Substitutions in a minibinder against a bacterial CinA domain

The target is a bacterial CinA C-terminal domain-containing protein, possibly just one domain of it. Its binding site combines a β-strand, neighboring helices and loops, which a 74-residue minibinder meets mainly with a helix, a strand and a loop.

Target: MVKSGTLDVPPELLDRYGAVSEEVVSAMAEGVQRQFAVAAALAITGIAGPGGGTPEKPVGTVWLAARFGAETRALKRMFPGDRGEIRARSAQAALDLLRRLLANVP

Starting binder: SAEQRRRVRRILRKMRRFRRALRSDGPLSALLEERDEAHFAVVFGDGDDDDDDGLVIIDPNGRVLAPIRRRRRR

Backbone model:
């Protein structure tokens, strides 16, 4: 394990958009790929609850990103259910997003 | 190319392993259960066999929370 000091997520993005956002989740996926020098990465930011939601980003709000090579895709989802269901569905959706990105390899 | 598709298949295998780890009641599930937020990133190397040293849980501020599983080279 290499200690990771940064994912290159600019603090301005966190302040401006919050952690649960397209901008932050994309930066996380890109940063971790760079930090660990790997071909593929995914990132998830979201509110699993039962607390932590706001009217603008209620419990169940999740942003996902997948990165392979030089391509990043991000996706917003709203998942129902309790913390466990939200967490499980977020992981499945992020893996599906990365799988779709990998399927586009010629 | 056959080489590119082979790399993708290795990544897909590591992704399936990660998915199974999330569904078990192991350390990753317990760590995520303790938080109202779900912030993490996961890496998948395209190494040949059992070279999957890239499962890292990191919050948006860059703090590494825990690796899920590490495997040594044989």
């Amino acid at each position: 394990m290499v200690k990771s000091g940064t994912l290159d997520v600019p603090p301005e993005l966190l302040d401006r958009y919050g952690a649960v956002s397209e901008e932050v989740v994309s930066a996380m996926a890109e940063g971790v790929q760079r930090q660990f020098a790997v071909a593929a990465a995914l990132a998830i930011t979201g509110i699993a609850g039962p607390g932590g939601g706001t009217p603008e980003k209620p419990v169940g709000t999740v942003w996902l990103a997948a990165r392979f090579g030089a391509e990043t895709r991000a996706l917003k989802r709203m998942f129902p259910g309790d913390r466990g269901e939200i967490r499980a569905r977020s992981a499945q959706a992020a893996l599906d997003l990365l799988r779709r990105l990998l399927a586009n390899v010629p | 190319s056959a080489e590119q598709r082979r790399r993708v298949r290795r990544i897909l295998r590591k992704m399936r392993r990660f998915r199974r780890a999330l569904r078990s009641d192991g350390p990753l599930s317990a760590l995520l259960e303790e938080r109202d937020e779900a912030h993490f990133a996961v890496v998948f190397g395209d190494g040949d066999d059992d070279d999957d040293d890239g499962l890292v849980i990191i919050d948006p501020n860059g703090r590494v929370l825990a690796p899920i599983r590490r495997r040594r080279r044989r």

Every structure here, and every gain, loss or tie, is a computed estimate rather than a measurement. Substitutions always refer to the binder, and the starting design is the first running best.

1. What does L32I/D36S/A41V/V43L do, given that binder D36 hydrogen-bonds to target A48 and G49 and pairs with R83, L32 meets target R87, and A41 and V43 share target V32? The design is inferior by the score. The three hydrophobic replacements keep their partners, but S36 loses the backbone bonds and salt bridge, plausibly loosening the loop.

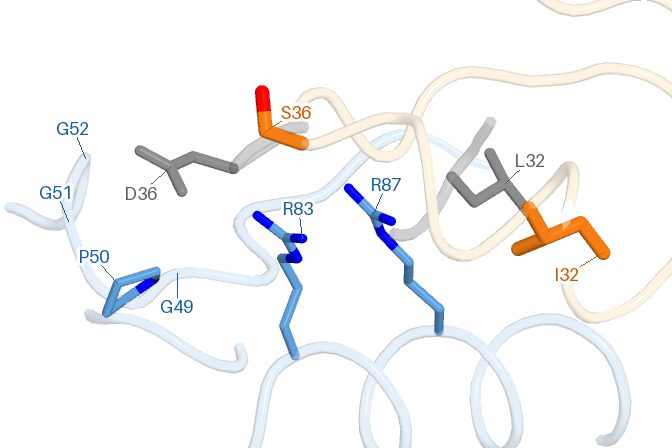
D36S and L32I near target G49, R83 and R87, with old side chains gray, new ones orange and target residues blue. Each close-up shows one of several predicted models, with close polar atoms joined by dashes; a bond that most other predictions lack is treated as absent in the text.

2. Binder S1 bonds to target P106, F18 and R19 lie against target L95, and P67 has no stable partner. How does S1M/F18M/R19N/P67W fare? It scores about level. M1 loses the bond and M18 leaves the interface, while W67 reaches target V2 and F36, perhaps compensating.

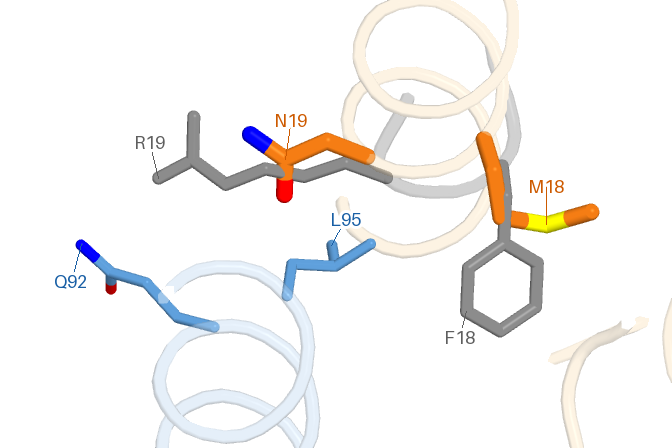
R19N and F18M beside target Q92 and L95.

3. What follows from S1H/L32Y/A41E/F44N? Besides the S1 and L32 contacts, it involves binder A41, against target V32 and A43, and F44, against target L42 and L98. Binding is predicted to be greatly impaired, and no reliable complex emerges. Burying a charge and an amide among hydrophobic residues is a likely cause.

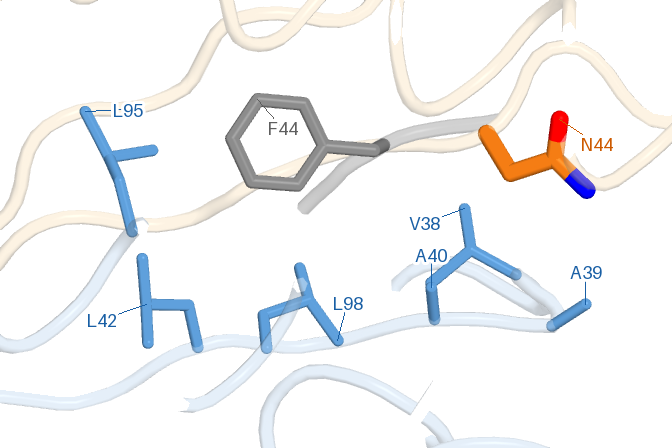
F44N near target A40, L42 and L98.

4. Binder F18 touches target L95, L32 touches target R87, E34 grazes target R83, and L55 has no lasting contact. Does F18L/L32V/E34D/L55M matter? Hardly, by the score. L18 and V32 keep their partners, and D34 forms salt bridges with both arginines, possibly offset by binder E33 losing its bond to R83.

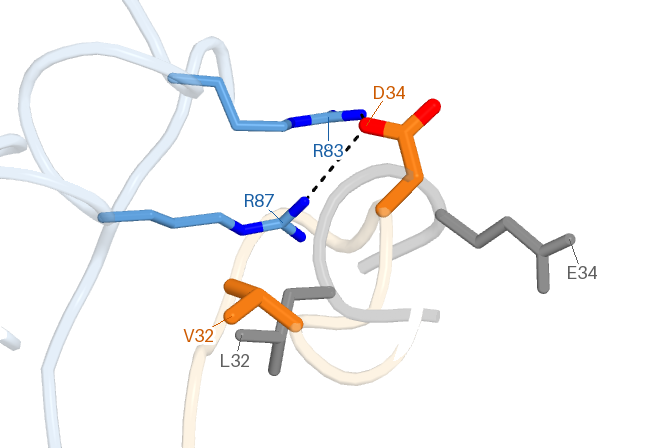
L32V and E34D beside target R83 and R87.

5. How about M15K/E37H/P60I/R70M, where binder M15 nestles among target L95, L98, R99 and L102, and the others make little or no contact? This design is far less likely to bind, by the model, which cannot place it with confidence. Lysine may be a poor match for a leucine-rich patch beside an arginine, though any of the four could contribute.

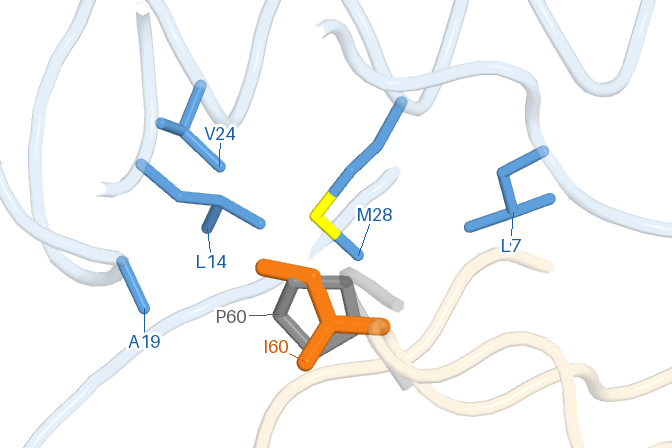
P60I near target L14, A19 and M28.

6. Binder M15 fills that patch, A38 bonds to the backbone of target G46, and I58 touches target L7. What is the effect of M15Y/A38F/I58A? It is predicted to impair binding. F38 gains broad contact, including target I44, V62 and R87, and A58 still meets L7, but Y15 retains only L95. Uncovering the helical patch may outweigh the gain.

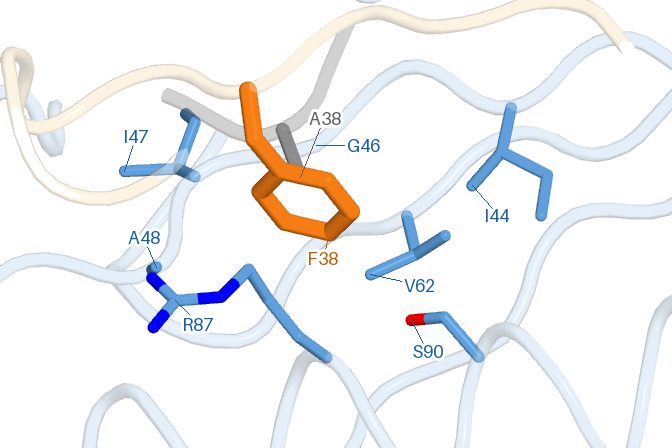
A38F among target I44, G46, V62 and R87.

7. What happens with I11Q/M15I/D36M/F44N? Binder I11 rests on target A40, F68 and L102, M15 and F44 share target L98, and D36 pairs with target R83. The result is inferior by the score, and the binder docks differently. M36 moves to target L42 and L95, while Q11 and N44 largely disengage. Replacing several anchors together probably undoes the original arrangement.

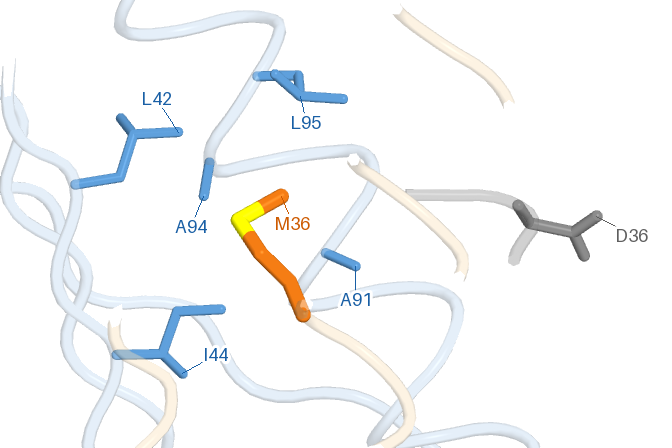
D36M near target L42, I44 and L95, with the binders superimposed.

8. Binder M15 sits among the target's leucines, H39 touches target T45, V64 grazes target S4, and R70 is free. Where does M15W/H39S/V64N/R70W land? Its predicted binding is essentially unchanged. W15 covers target L95, L98 and R99, and S39 hydrogen-bonds to T45. Unlike tyrosine, tryptophan preserves most of methionine's contacts here, which may explain the tolerance.

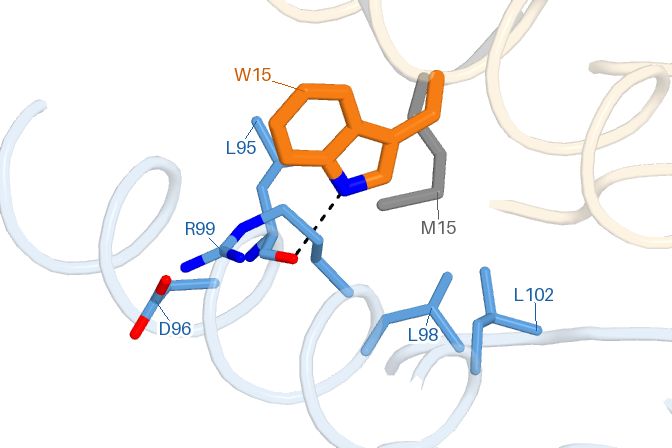
M15W beside target L95, L98 and R99.

9. What of F40M/A41V/F44Y/G45L? Binder F40 and F44 pair with the backbones of target I44 and A40, A41 faces target V32, and G45 skims target V38. The design is far inferior by the score. The strand slips by one residue, so V41 now pairs with I44 and L45 with A40. Y44 turns toward target F36 and abandons L98, suggesting that backbone pairing needs suitably placed side chains too.

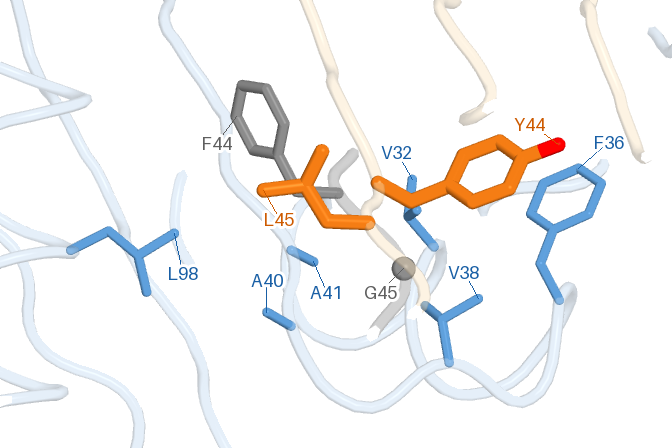
F44Y and G45L near target F36, A40 and L98, with the binders superimposed.

10. Binder Q4 touches target V105, V42 pairs with target L42, and I58 and G62 lie near target L7. Does Q4Y/V42N/I58M/G62N change much? The model rates it about equal. Y4 reaches target F68, M58 reaches target M28, and N42 keeps the strand pairing, which may matter more here than valine's side chain.

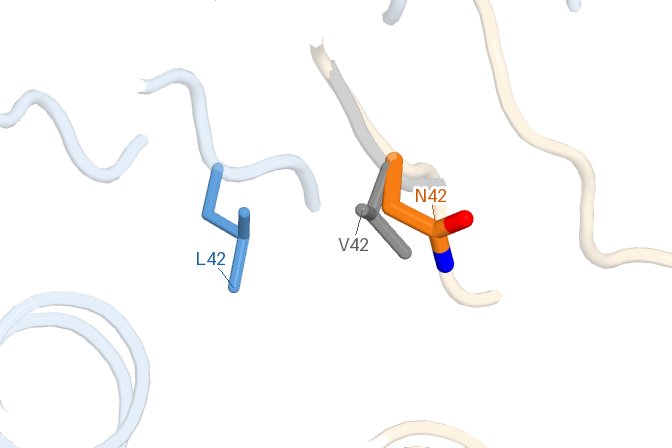
V42N beside target L42.

11. How does Q4L/A38V/R70Y compare, with binder Q4 against target V105, A38 bonded to target G46, and R70 unengaged? It is predicted to improve binding and becomes the running best, carrying all three substitutions forward. L4 offers V105 a hydrophobic partner, V38 adds packing against G46, and Y70 stays clear. Either contact might help, but neither is tested alone.

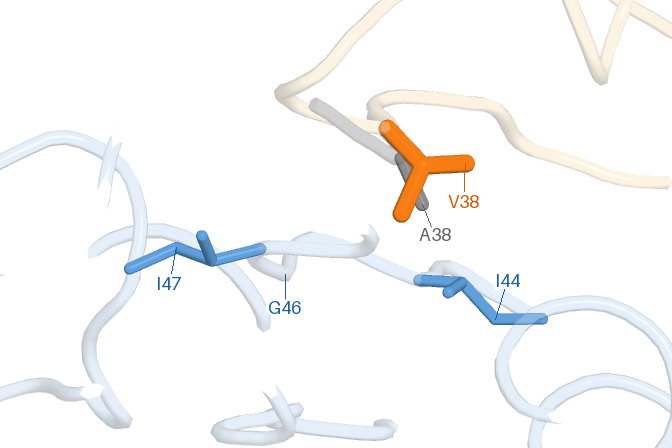
A38V beside target I44, G46 and I47.

12. Binder E34 grazes target R83, V38 meets target G46, V43 meets target V32, F36 and V38, and I68 touches target F36. What does E34A/V38A/V43A/I68V bring? The score is roughly the same. A38 keeps its backbone bond, A43 loses V32, and V68 lets go. These smaller side chains seem sufficient, which cautions against crediting valine 38 alone for the earlier gain.

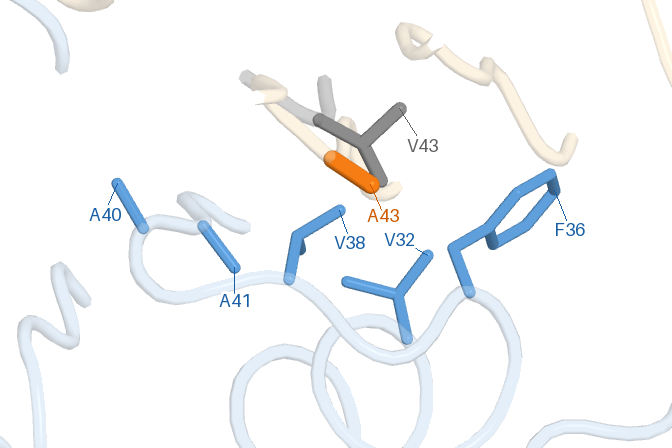
V43A near target V32, F36 and V38.

13. And R19I/E33K/A41V/I68V? Binder R19 touches target L95 near the like-charged R99, E33 pairs with target R87, A41 faces target V32 and A43, and I68 meets target F36. By the model, this design is less likely to bind. K33 replaces the salt bridge with a positive charge near arginines, a plausible cost. V41 adds target L7 and M28, yet every design enlarging position 41 has fared worse, so crowding is also possible.

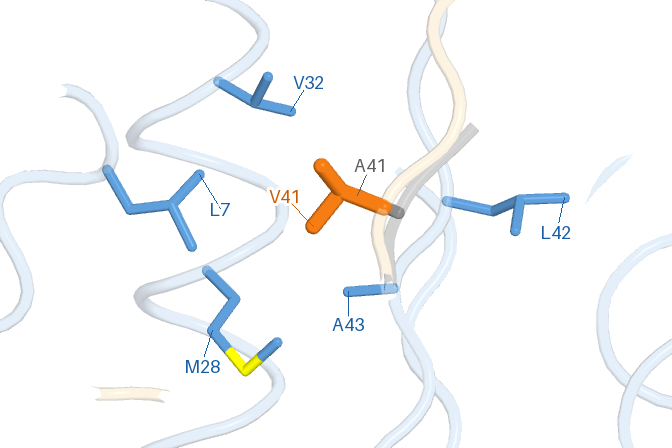
A41V among target L7, M28, V32 and A43.

14. Binder R19 lies by target L95 and R99, L31 is unengaged, E33 pairs with target R87, and H39 bonds to target T45. What comes of R19E/L31A/E33D/H39S? Predicted binding holds about steady. D33 preserves the salt bridge and E19 removes a like-charge encounter, perhaps balancing the bond lost at S39.

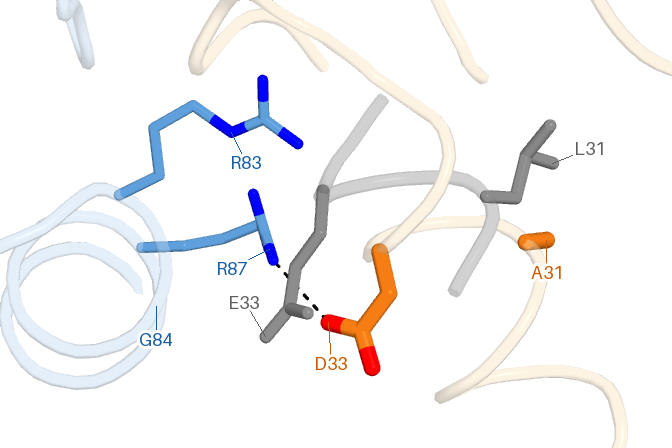
E33D and L31A near target R83 and R87.

15. What does V8I/S29I/E37D/V38G yield? Binder V8 touches target F68, L102 and V105, S29 bonds to target R87, E37 skims target I47, and V38 pairs with target G46. The design is far inferior by the score, with no dependable binding arrangement. Glycine may make the strand too flexible, although losing serine's hydrogen bond could also matter.

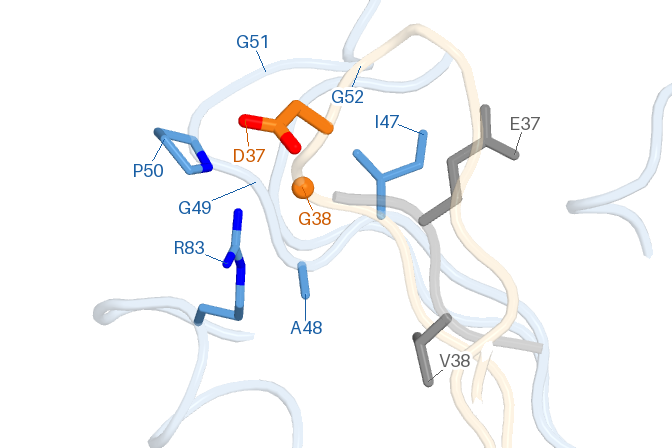
V38G and E37D near target I47, A48 and R83, with the designs superimposed.

16. Binder V8 meets target F68, L102 and V105, I58 touches target L7, and neither P27 nor P67 holds a contact. How does V8I/P27G/I58A/P67L fare? It is superior by the score and becomes the running best. I8 keeps L102 and V105, A58 only grazes L7, and L67 gains target F36. Binder F18 and L22 reach target A91, and L28 reaches target R87, although E33 loses its salt bridge. Added hydrophobic contact may explain the gain, but no substitution is isolated.

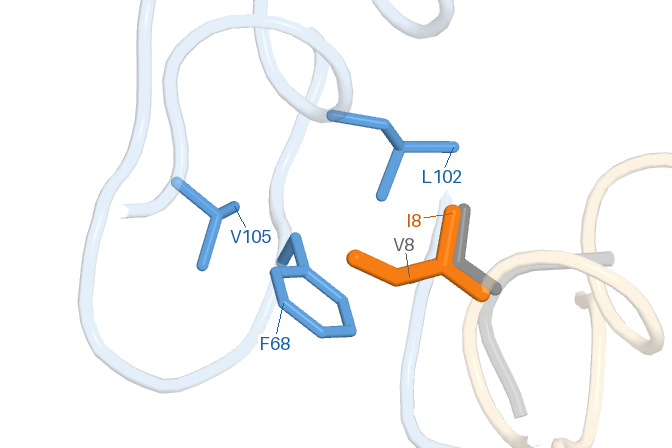
V8I near target F68, L102 and V105.

Design 16 is the overall best, with a confidently modelled interface. It carries Q4L/V8I/P27G/A38V/I58A/P67L/R70Y.

Final binder: SAELRRRIRRILRKMRRFRRALRSDGGLSALLEERDEVHFAVVFGDGDDDDDDGLVIADPNGRVLALIRYRRRR

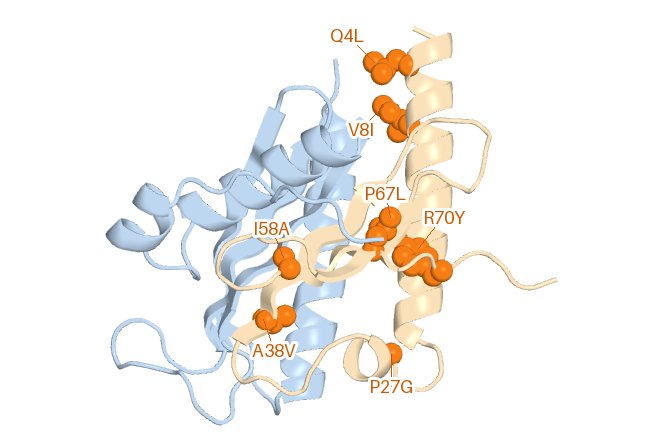
The final complex, with the target pale blue, the binder pale orange and substituted side chains as orange spheres.

The predictions favor a binder whose strand pairs with target A40, L42, I44 and G46 through positions 44, 42, 40 and 38. They favor phenylalanine at 40 and 44, alanine at 41, and alanine or valine at 38 and 43. Hydrophobic helix residues at 4, 8, 11, 12 and 15 cover target F68, L95, L98, L102 and V105, with methionine or tryptophan suiting 15. Aspartate at 36, with an acid at 33 or 34, complements target R83 and R87, while a hydrophobic residue at 67 can reach target F36.

They argue against lysine at 15 or 33, glycine at 38, larger residues at 41, and replacing binder D36 or F44. Because substitutions always come in groups, these preferences remain inferences.